User: How does this minibinder sit on its target, the UPF0102 protein THEYE_A1950 from Thermodesulfovibrio yellowstonii?

Target: MARIELGKEGEKLAIDYLLTKGYKILEKNFRTPFGEIDIIAKDGNFIVIIEVKRRLSDKFGKPELSVNYTKQQKLKKLALYYISMLKKEYPVRFDVIAINDKKIEHIENAFF

Starting binder: DEILELFESIDKAEPVKFKYKGEEYIAFGAKLESGKAFIAIYEKLPDGREAMLPLFANSIEELKEKIKKRKGWEVVEKLEKVIN

This is the structural model for those sequences.
């Protein structure tokens, strides 16, 4: 399966998971000329910026659930851009959904 | 293009950390050439979760009022170098 096809499957699993947890999906693959956000969701009054990460099941050691500093800064910029287009101010949270062989780990507030 | 200016402002922004009434705050922001301004304030919510609260305004004065209403006048003073 091509890497792009695995990415779509991972995002589908993440979206299905979020829906079962009661989130509202606002955007899928929010794209700009400056980058993209995998999922934008709403959890109560929170706008949740979600990075979907896939883990190879054959890797040894702990899965890397962190988002590097460069990516964190990009996601913050994209989040501020998205929020600037809304008419209401919302608190924002940055989550990671890691998918390991179809198992989901959801880390709320993965970074600031 | 305001989007590009916003992004460049965020790249150049240095977060300011401070304590106020026993709580730690982290914030960054900028003023745009149009006079519009923004700030992102990192706060701890009553349930213990942390959030970024972005505030946008058409002027620095409006932004200061939004901060004052939510956090109080002393916080506005501590953030002046971030938003001026």
């Amino acid at each position: 399966m091509a890497r792009i096809e695995l990415g779509k499957e991972g995002e589908k699993l993440a979206i299905d998971y979020l829906l079962t947890k009661g989130y509202k999906i606002l955007e899928k693959n929010f794209r700009t000329p400056f980058g993209e956000i995998d999922i934008i969701a709403k959890d109560g009054n929170f706008i949740v910026i979600i990075e979907v990460k896939r883990r190879l099941s054959d890797k040894f050691g702990k899965p890397e659930l962190s988002v590097n500093y460069t990516k964190q800064q990009k996601l913050k910029k994209l989040a501020l851009y998205y929020i600037s287009m809304l008419k209401k101010e919302y608190p924002v949270r940055f989550d990671v959904i890691a998918i390991n062989d179809k198992k989901i780990e959801h880390i709320e507030n993965a970074f600031f | 293009d305001e989007i590009l200016e916003l992004f460049e402002s965020i790249d150049k922004a240095e977060p300011v950390k401070f304590k106020y009434k026993g709580e730690e705050y982290i914030a960054f922001g900028a003023k745009l050439e149009s006079g519009k301004a923004f700030i992102a304030i990192y706060e701890k919510l009553p349930d213990g979760r942390e959030a970024m609260l972005p505030l946008f305004a058409n002027s620095i004065e409006e932004l200061k009022e939004k901060i004052k209403k939510r956090k109080g006048w002393e916080v506005v003073e501590k953030l002046e170098k971030v938003i001026n």

Advisor: The binder's first helix lies against target F34 and the target helix bearing K77, L80 and Y81. Its fourth strand runs past target F46, V92 and F94, with a backbone hydrogen bond from binder M52 to V92. Charged binder residues pair with target D43, K77, E89 and E108. All structures and binding outcomes here come from a prediction model and are not measurements.

User: Taking this as the current lead, what does the binder variant F38T/A51S/R70Q do?

Advisor: F38 grazes target L80, A51 rests on target F46, and R70 forms a salt bridge with target E89. The modelled interface deteriorates sharply. No reliable placement emerges, so the swaps cannot be judged separately.

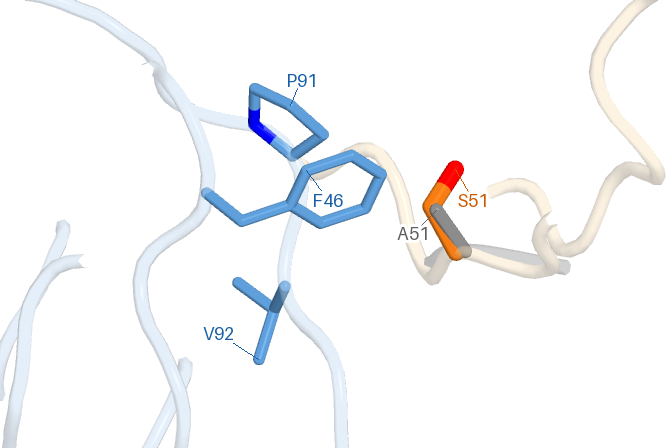
A51S near target F46, P91 and V92, with the old side chain gray, the new one orange and target residues blue. In every panel, a dashed line is a polar contact in that particular model; the text goes by what most predictions agree on, which may be fewer bonds.

User: What about F7L?

Advisor: F7 nestles among target F34, K77, L78 and Y81. The variant comes out behind in the prediction. Leucine trades L78 for L80, and binder I3 loses target F34. The broad ring probably fills this hollow better.

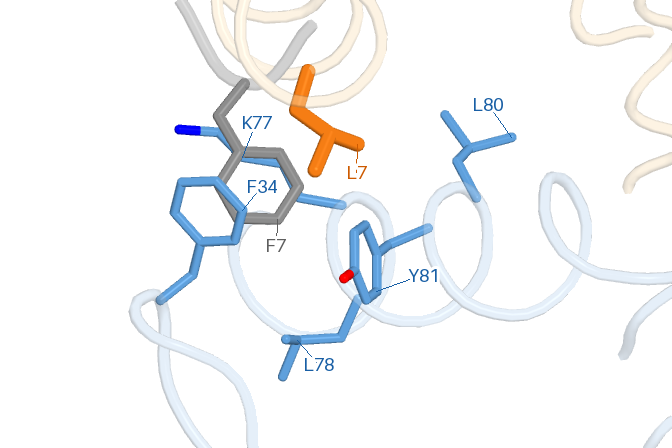
F7L with target F34, K77, L78, L80 and Y81.

User: And L4I?

Advisor: L4 leans on target F34. Computed binding is about unchanged. Isoleucine keeps that contact, suggesting either greasy shape serves, while the salt bridge from binder R49 to target E108 disappears at no evident cost. L4 stays.

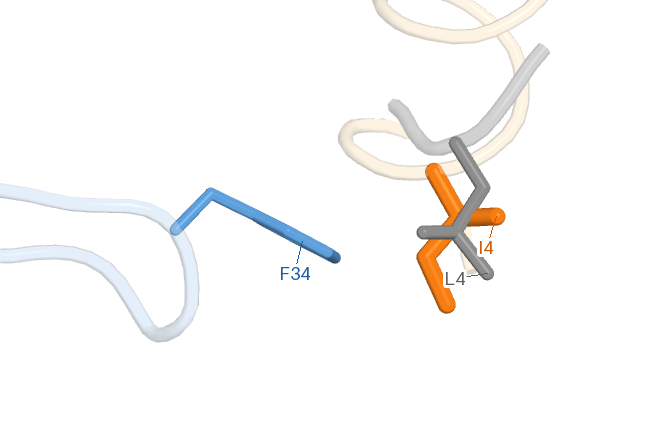
L4I beside target F34.

User: How does D11S/L45F/M52R fare?

Advisor: D11 pairs with target K77, L45 touches target F46, and M52 lies among target L80, V92 and F94. The predicted effect is strongly negative, leaving no trustworthy pose. Burying arginine's charge in methionine's oily site is a plausible cause, though the other swaps may contribute.

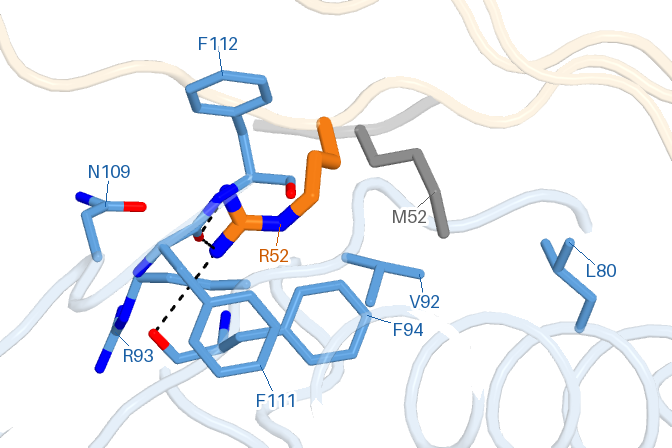
M52R amid target residues including L80, V92 and F94.

User: What happens with F7T?

Advisor: This replaces the same ring that meets target F34, K77, L78 and Y81. Computed binding goes down. Threonine reaches only F34 and K77, and binder R49 parts from target E108. Like leucine, it misses L78, which suggests this position needs more bulk.

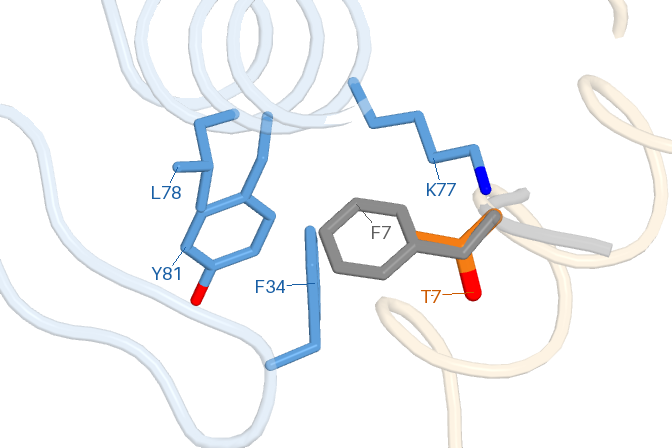
F7T with target F34, K77, L78 and Y81.

User: And L6Q?

Advisor: L6 only brushes target Y81. The modelled interface deteriorates. Glutamine makes no lasting contact, and the salt bridges from binder R49 and R70 to target E108 and E89 vanish. Leucine may help seat the helix, but its faint contact hardly explains the result.

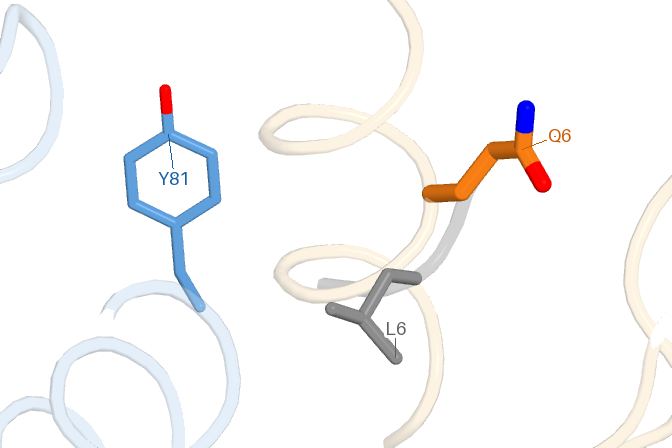
L6Q near target Y81.

User: What does L6A/I10L/K66L give?

Advisor: L6 skims target Y81, I10 touches target K77 and L80, and K66 pairs with target E89. This variant comes out far behind in the prediction, with no dependable binding arrangement. Altered helix packing, the lost charge or both could be responsible.

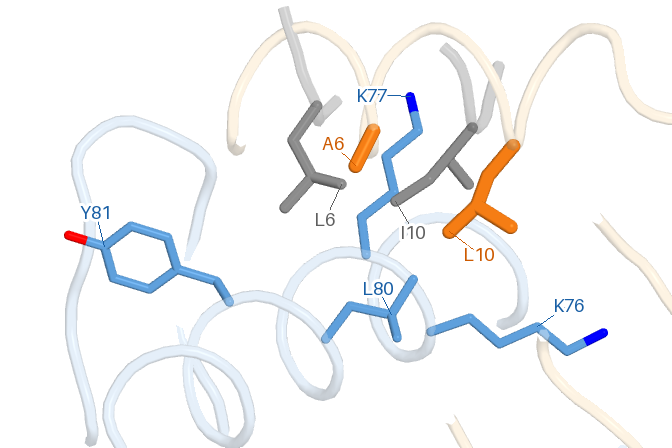
I10L and L6A with target K76, K77, L80 and Y81.

User: How about R49K/L55E/F56L?

Advisor: R49 bridges to target D43 and E108, L55 lies against target E89, and F56 covers target L80, I83 and S84. Computed binding drops steeply, and the model cannot place the binder with confidence. Glutamate might repel E89 and leucine might cover less of the helix, but neither is isolated.

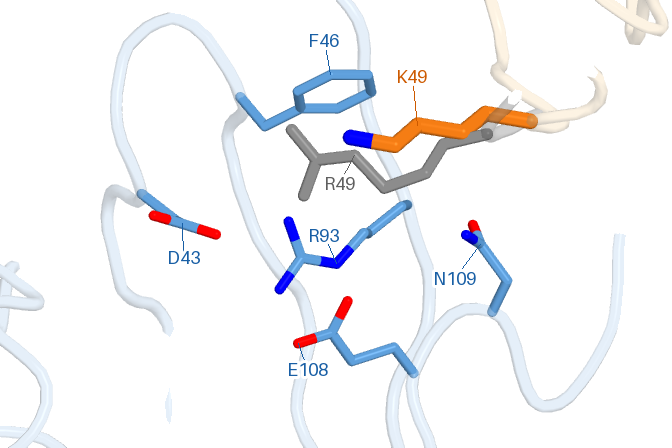
R49K with target D43, F46, R93, E108 and N109.

User: What comes of I10V/L45Y/E50K?

Advisor: I10 meets target K77 and L80, L45 meets target F46, and E50 meets target F112. The modelled interface improves, and this variant becomes the current lead. Y45 spans F46 and P91, K50 keeps F112, and V10 keeps only K77. Binder L53 gains target P91, while binder R70 loses E89. Fuller coverage of P91 may be the reason, though the credit belongs to the set.

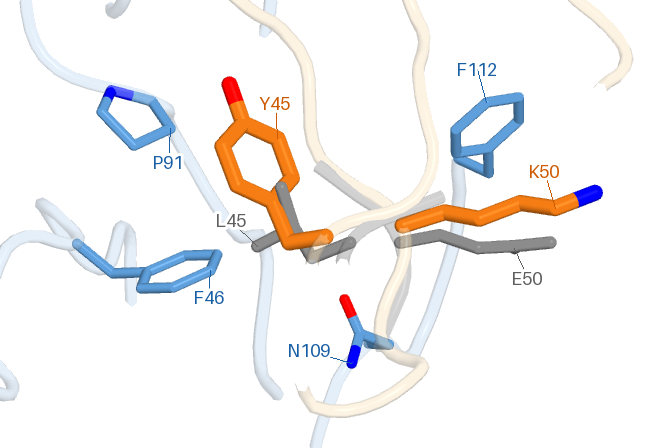
E50K and L45Y with target F46, P91, N109 and F112.

User: From that lead, what does V82L do?

Advisor: V82, in the binder's third helix, has no regular contact with the target. The predicted effect is neutral. Leucine makes none either, which probably explains it, although some contacts shift around target F112 and L80. The swap is not kept.

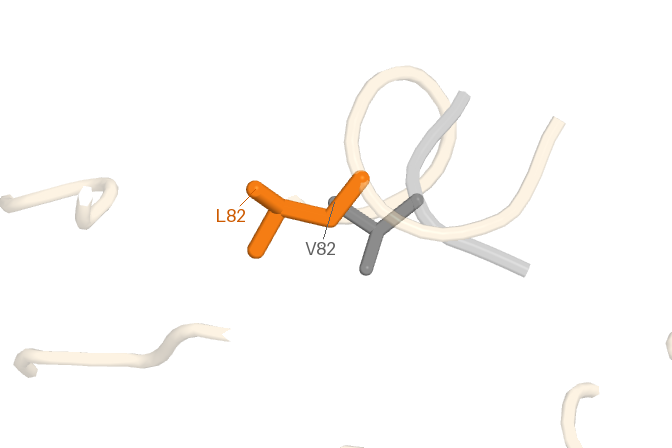
V82L, with no target residue near enough to draw.

User: And K66A?

Advisor: K66 forms a salt bridge with target E89. The variant comes out about level in the prediction. Alanine loses the bridge, and binder F56 loses a backbone hydrogen bond to E89. The charge pair seems dispensable, perhaps because water competes for it. The current lead stands.

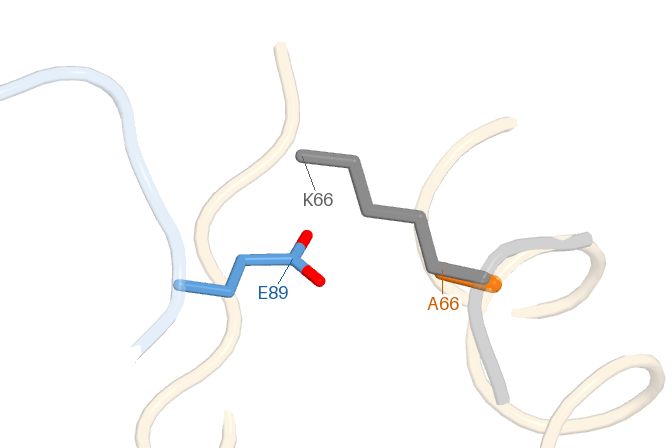
K66A near target E89.

User: What about A51V/M52F/P54I?

Advisor: A51 touches target F46, M52 fits among target L80, V92 and F94, and P54 meets target L80, I83 and V92. The modelled interface deteriorates severely, with no credible pose remaining. All the replacements are hydrophobic but bulkier, so together they may crowd a closely fitted strand.

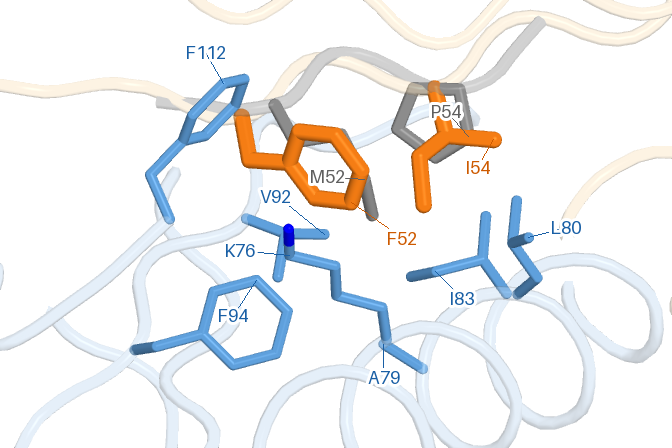
M52F and P54I amid target residues including L80, I83, V92 and F94.

User: How does I3L fare?

Advisor: I3 rests against target F34 and Y81. Computed binding holds roughly steady. Leucine reaches both, though binder F7 slips off Y81. Hydrophobic character seems to matter more here than branching, and I3 stays.

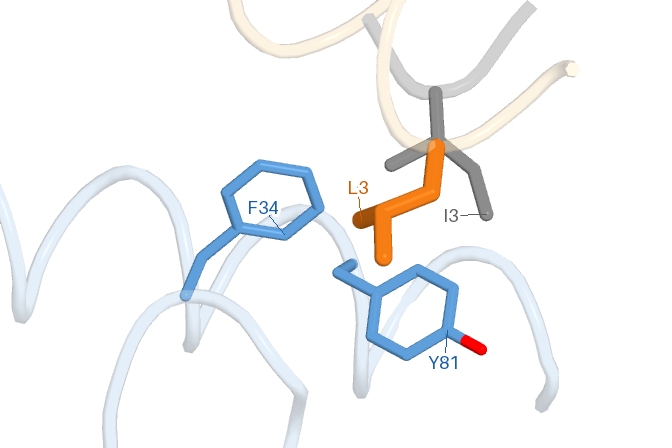
I3L beside target F34 and Y81.

User: What happens with L6F/D11S/L55E?

Advisor: In the current lead, L6 touches target L80, D11 pairs with target K77, and L55 lies against target E89. The predicted effect is heavily negative. F6 adds target Y81, but S11 scarcely reaches K77 and E55 sits near the like-charged E89. Binder R49 and P54 also lose target D43 and V92, respectively. Losing an attraction while adding a repulsion probably outweighs any extra packing.

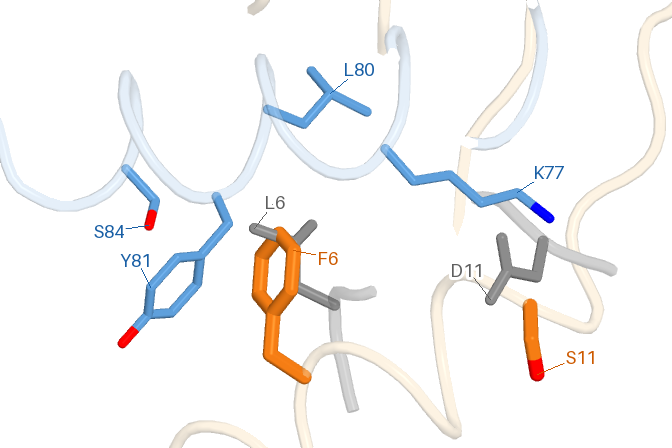
L6F and D11S with target K77, L80, Y81 and S84, the old binder overlaid on the new pose.

User: And V10A/F28K/K66Q?

Advisor: V10 touches target K77, F28 touches target L80, and K66 pairs with target E89. Computed binding goes down sharply. A10 and K28 lose steady contact, Q66 hardly meets E89, and binder I3 and F7 leave target F34. Since removing K66's charge alone is tolerated, lost hydrophobic support at 10 and 28 is the likelier cause.

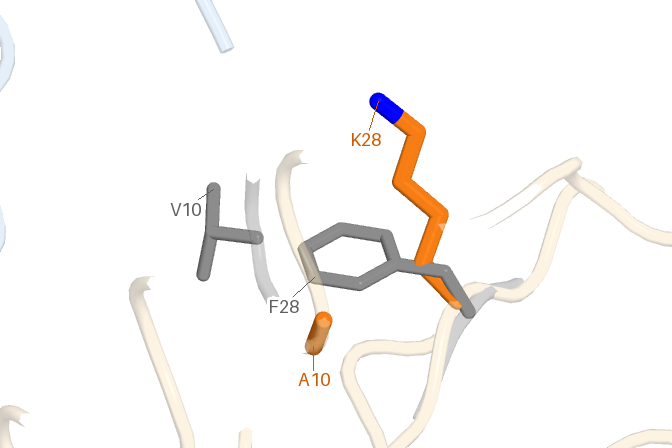
V10A and F28K, with the old binder overlaid on the new pose and no target residue near enough to draw.

User: What does I26M/Y42R/F56I give?

Advisor: I26 has no stable target contact, Y42 touches target F112, and F56 covers target L80, I83 and S84, with a backbone hydrogen bond to E89. The variant comes out behind in the prediction. M26 and R42 both reach F112, but I56 retains only S84. Uncovering L80 and I83 is a likely cost, though not one tested alone.

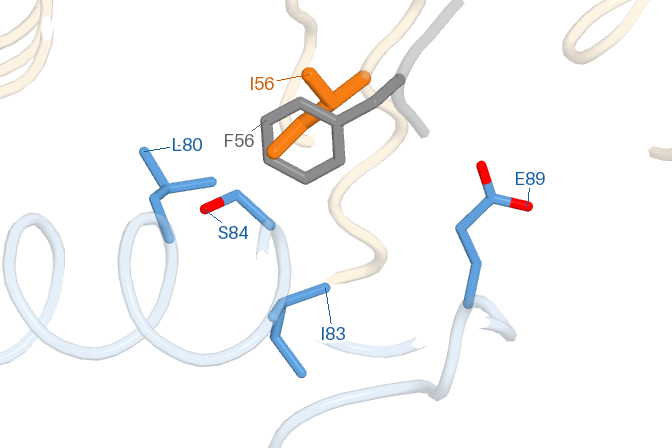
F56I with target L80, I83, S84 and E89.

User: How about R49Q?

Advisor: R49 pairs with target D43 but also sits near the positive target R93. The modelled interface is about the same. Glutamine settles against target F46, and shedding both an attraction and a repulsion may roughly cancel out. R49 stays.

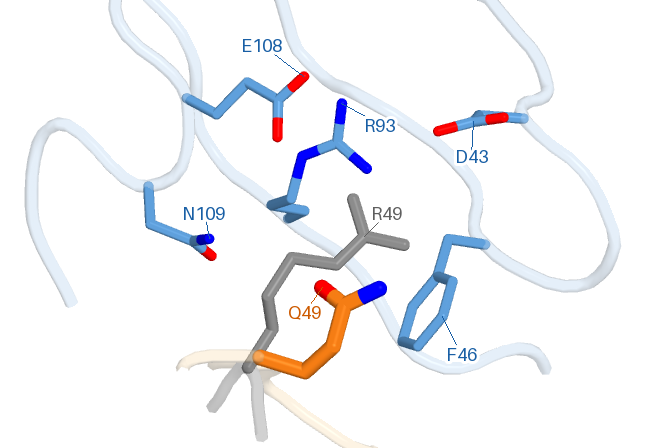
R49Q with target D43, F46, R93, E108 and N109.

User: And F38W?

Advisor: In the current lead, F38 makes no consistent target contact. The predicted effect is positive, and the swap is kept. Tryptophan reaches target L80, binder V10 also gains L80, and binder D11 rests more closely on target K77, although F56's hydrogen bond to target E89 goes. The larger ring probably closes a gap over L80.

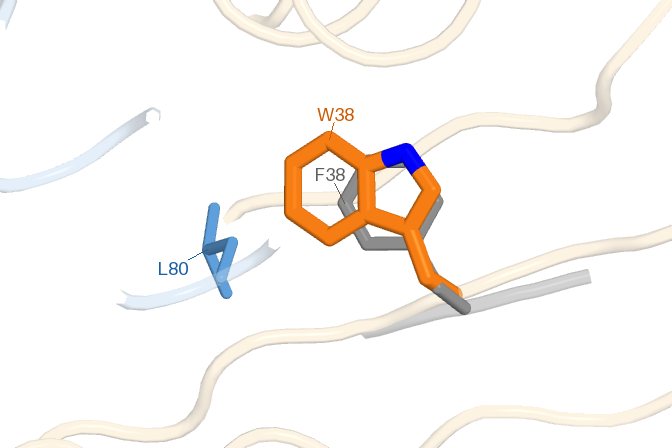
F38W beside target L80.

User: Which design is best overall?

Advisor: The one carrying I10V/F38W/L45Y/E50K, which comes out ahead of the start in the prediction and has a confidently modelled interface.

Final binder: DEILELFESVDKAEPVKFKYKGEEYIAFGAKLESGKAWIAIYEKYPDGRKAMLPLFANSIEELKEKIKKRKGWEVVEKLEKVIN

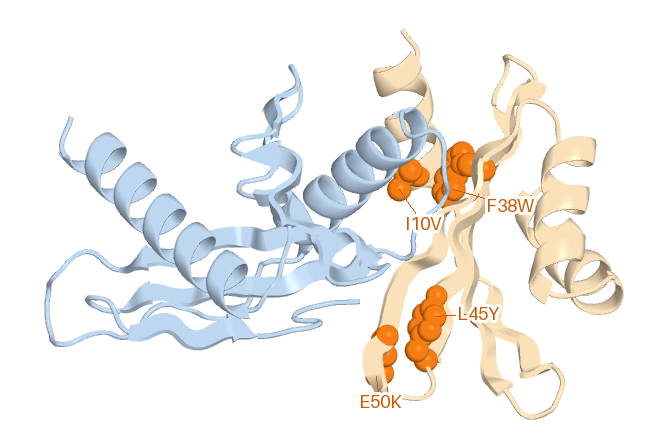
The final complex, with the target pale blue, the binder pale orange and side chains changed from the start as orange spheres.

User: What does this target want from a binder?

Advisor: The predictions favor broad hydrophobic cover of the target helix around L80. The clearest single-swap evidence supports phenylalanine at binder 7, among target F34, K77, L78 and Y81, tryptophan at 38, and leucine over glutamine at 6. Binder positions 3 and 4 accept either leucine or isoleucine against target F34.

Evidence from grouped swaps is less certain. It favors keeping the binder's compact A51, M52 and P54 along target F46, V92 and F94, the rings of F28 and F56 near target L80, and D11 opposite target K77. Binder Y45, spanning target F46 and P91, is favored together with V10 and K50.

The salt bridges from binder 49 and 66 each appear optional. The predictions argue against shrinking binder F7 and, more tentatively, against charging its position 52, crowding its fourth strand, or placing an acid at 55 beside target E89.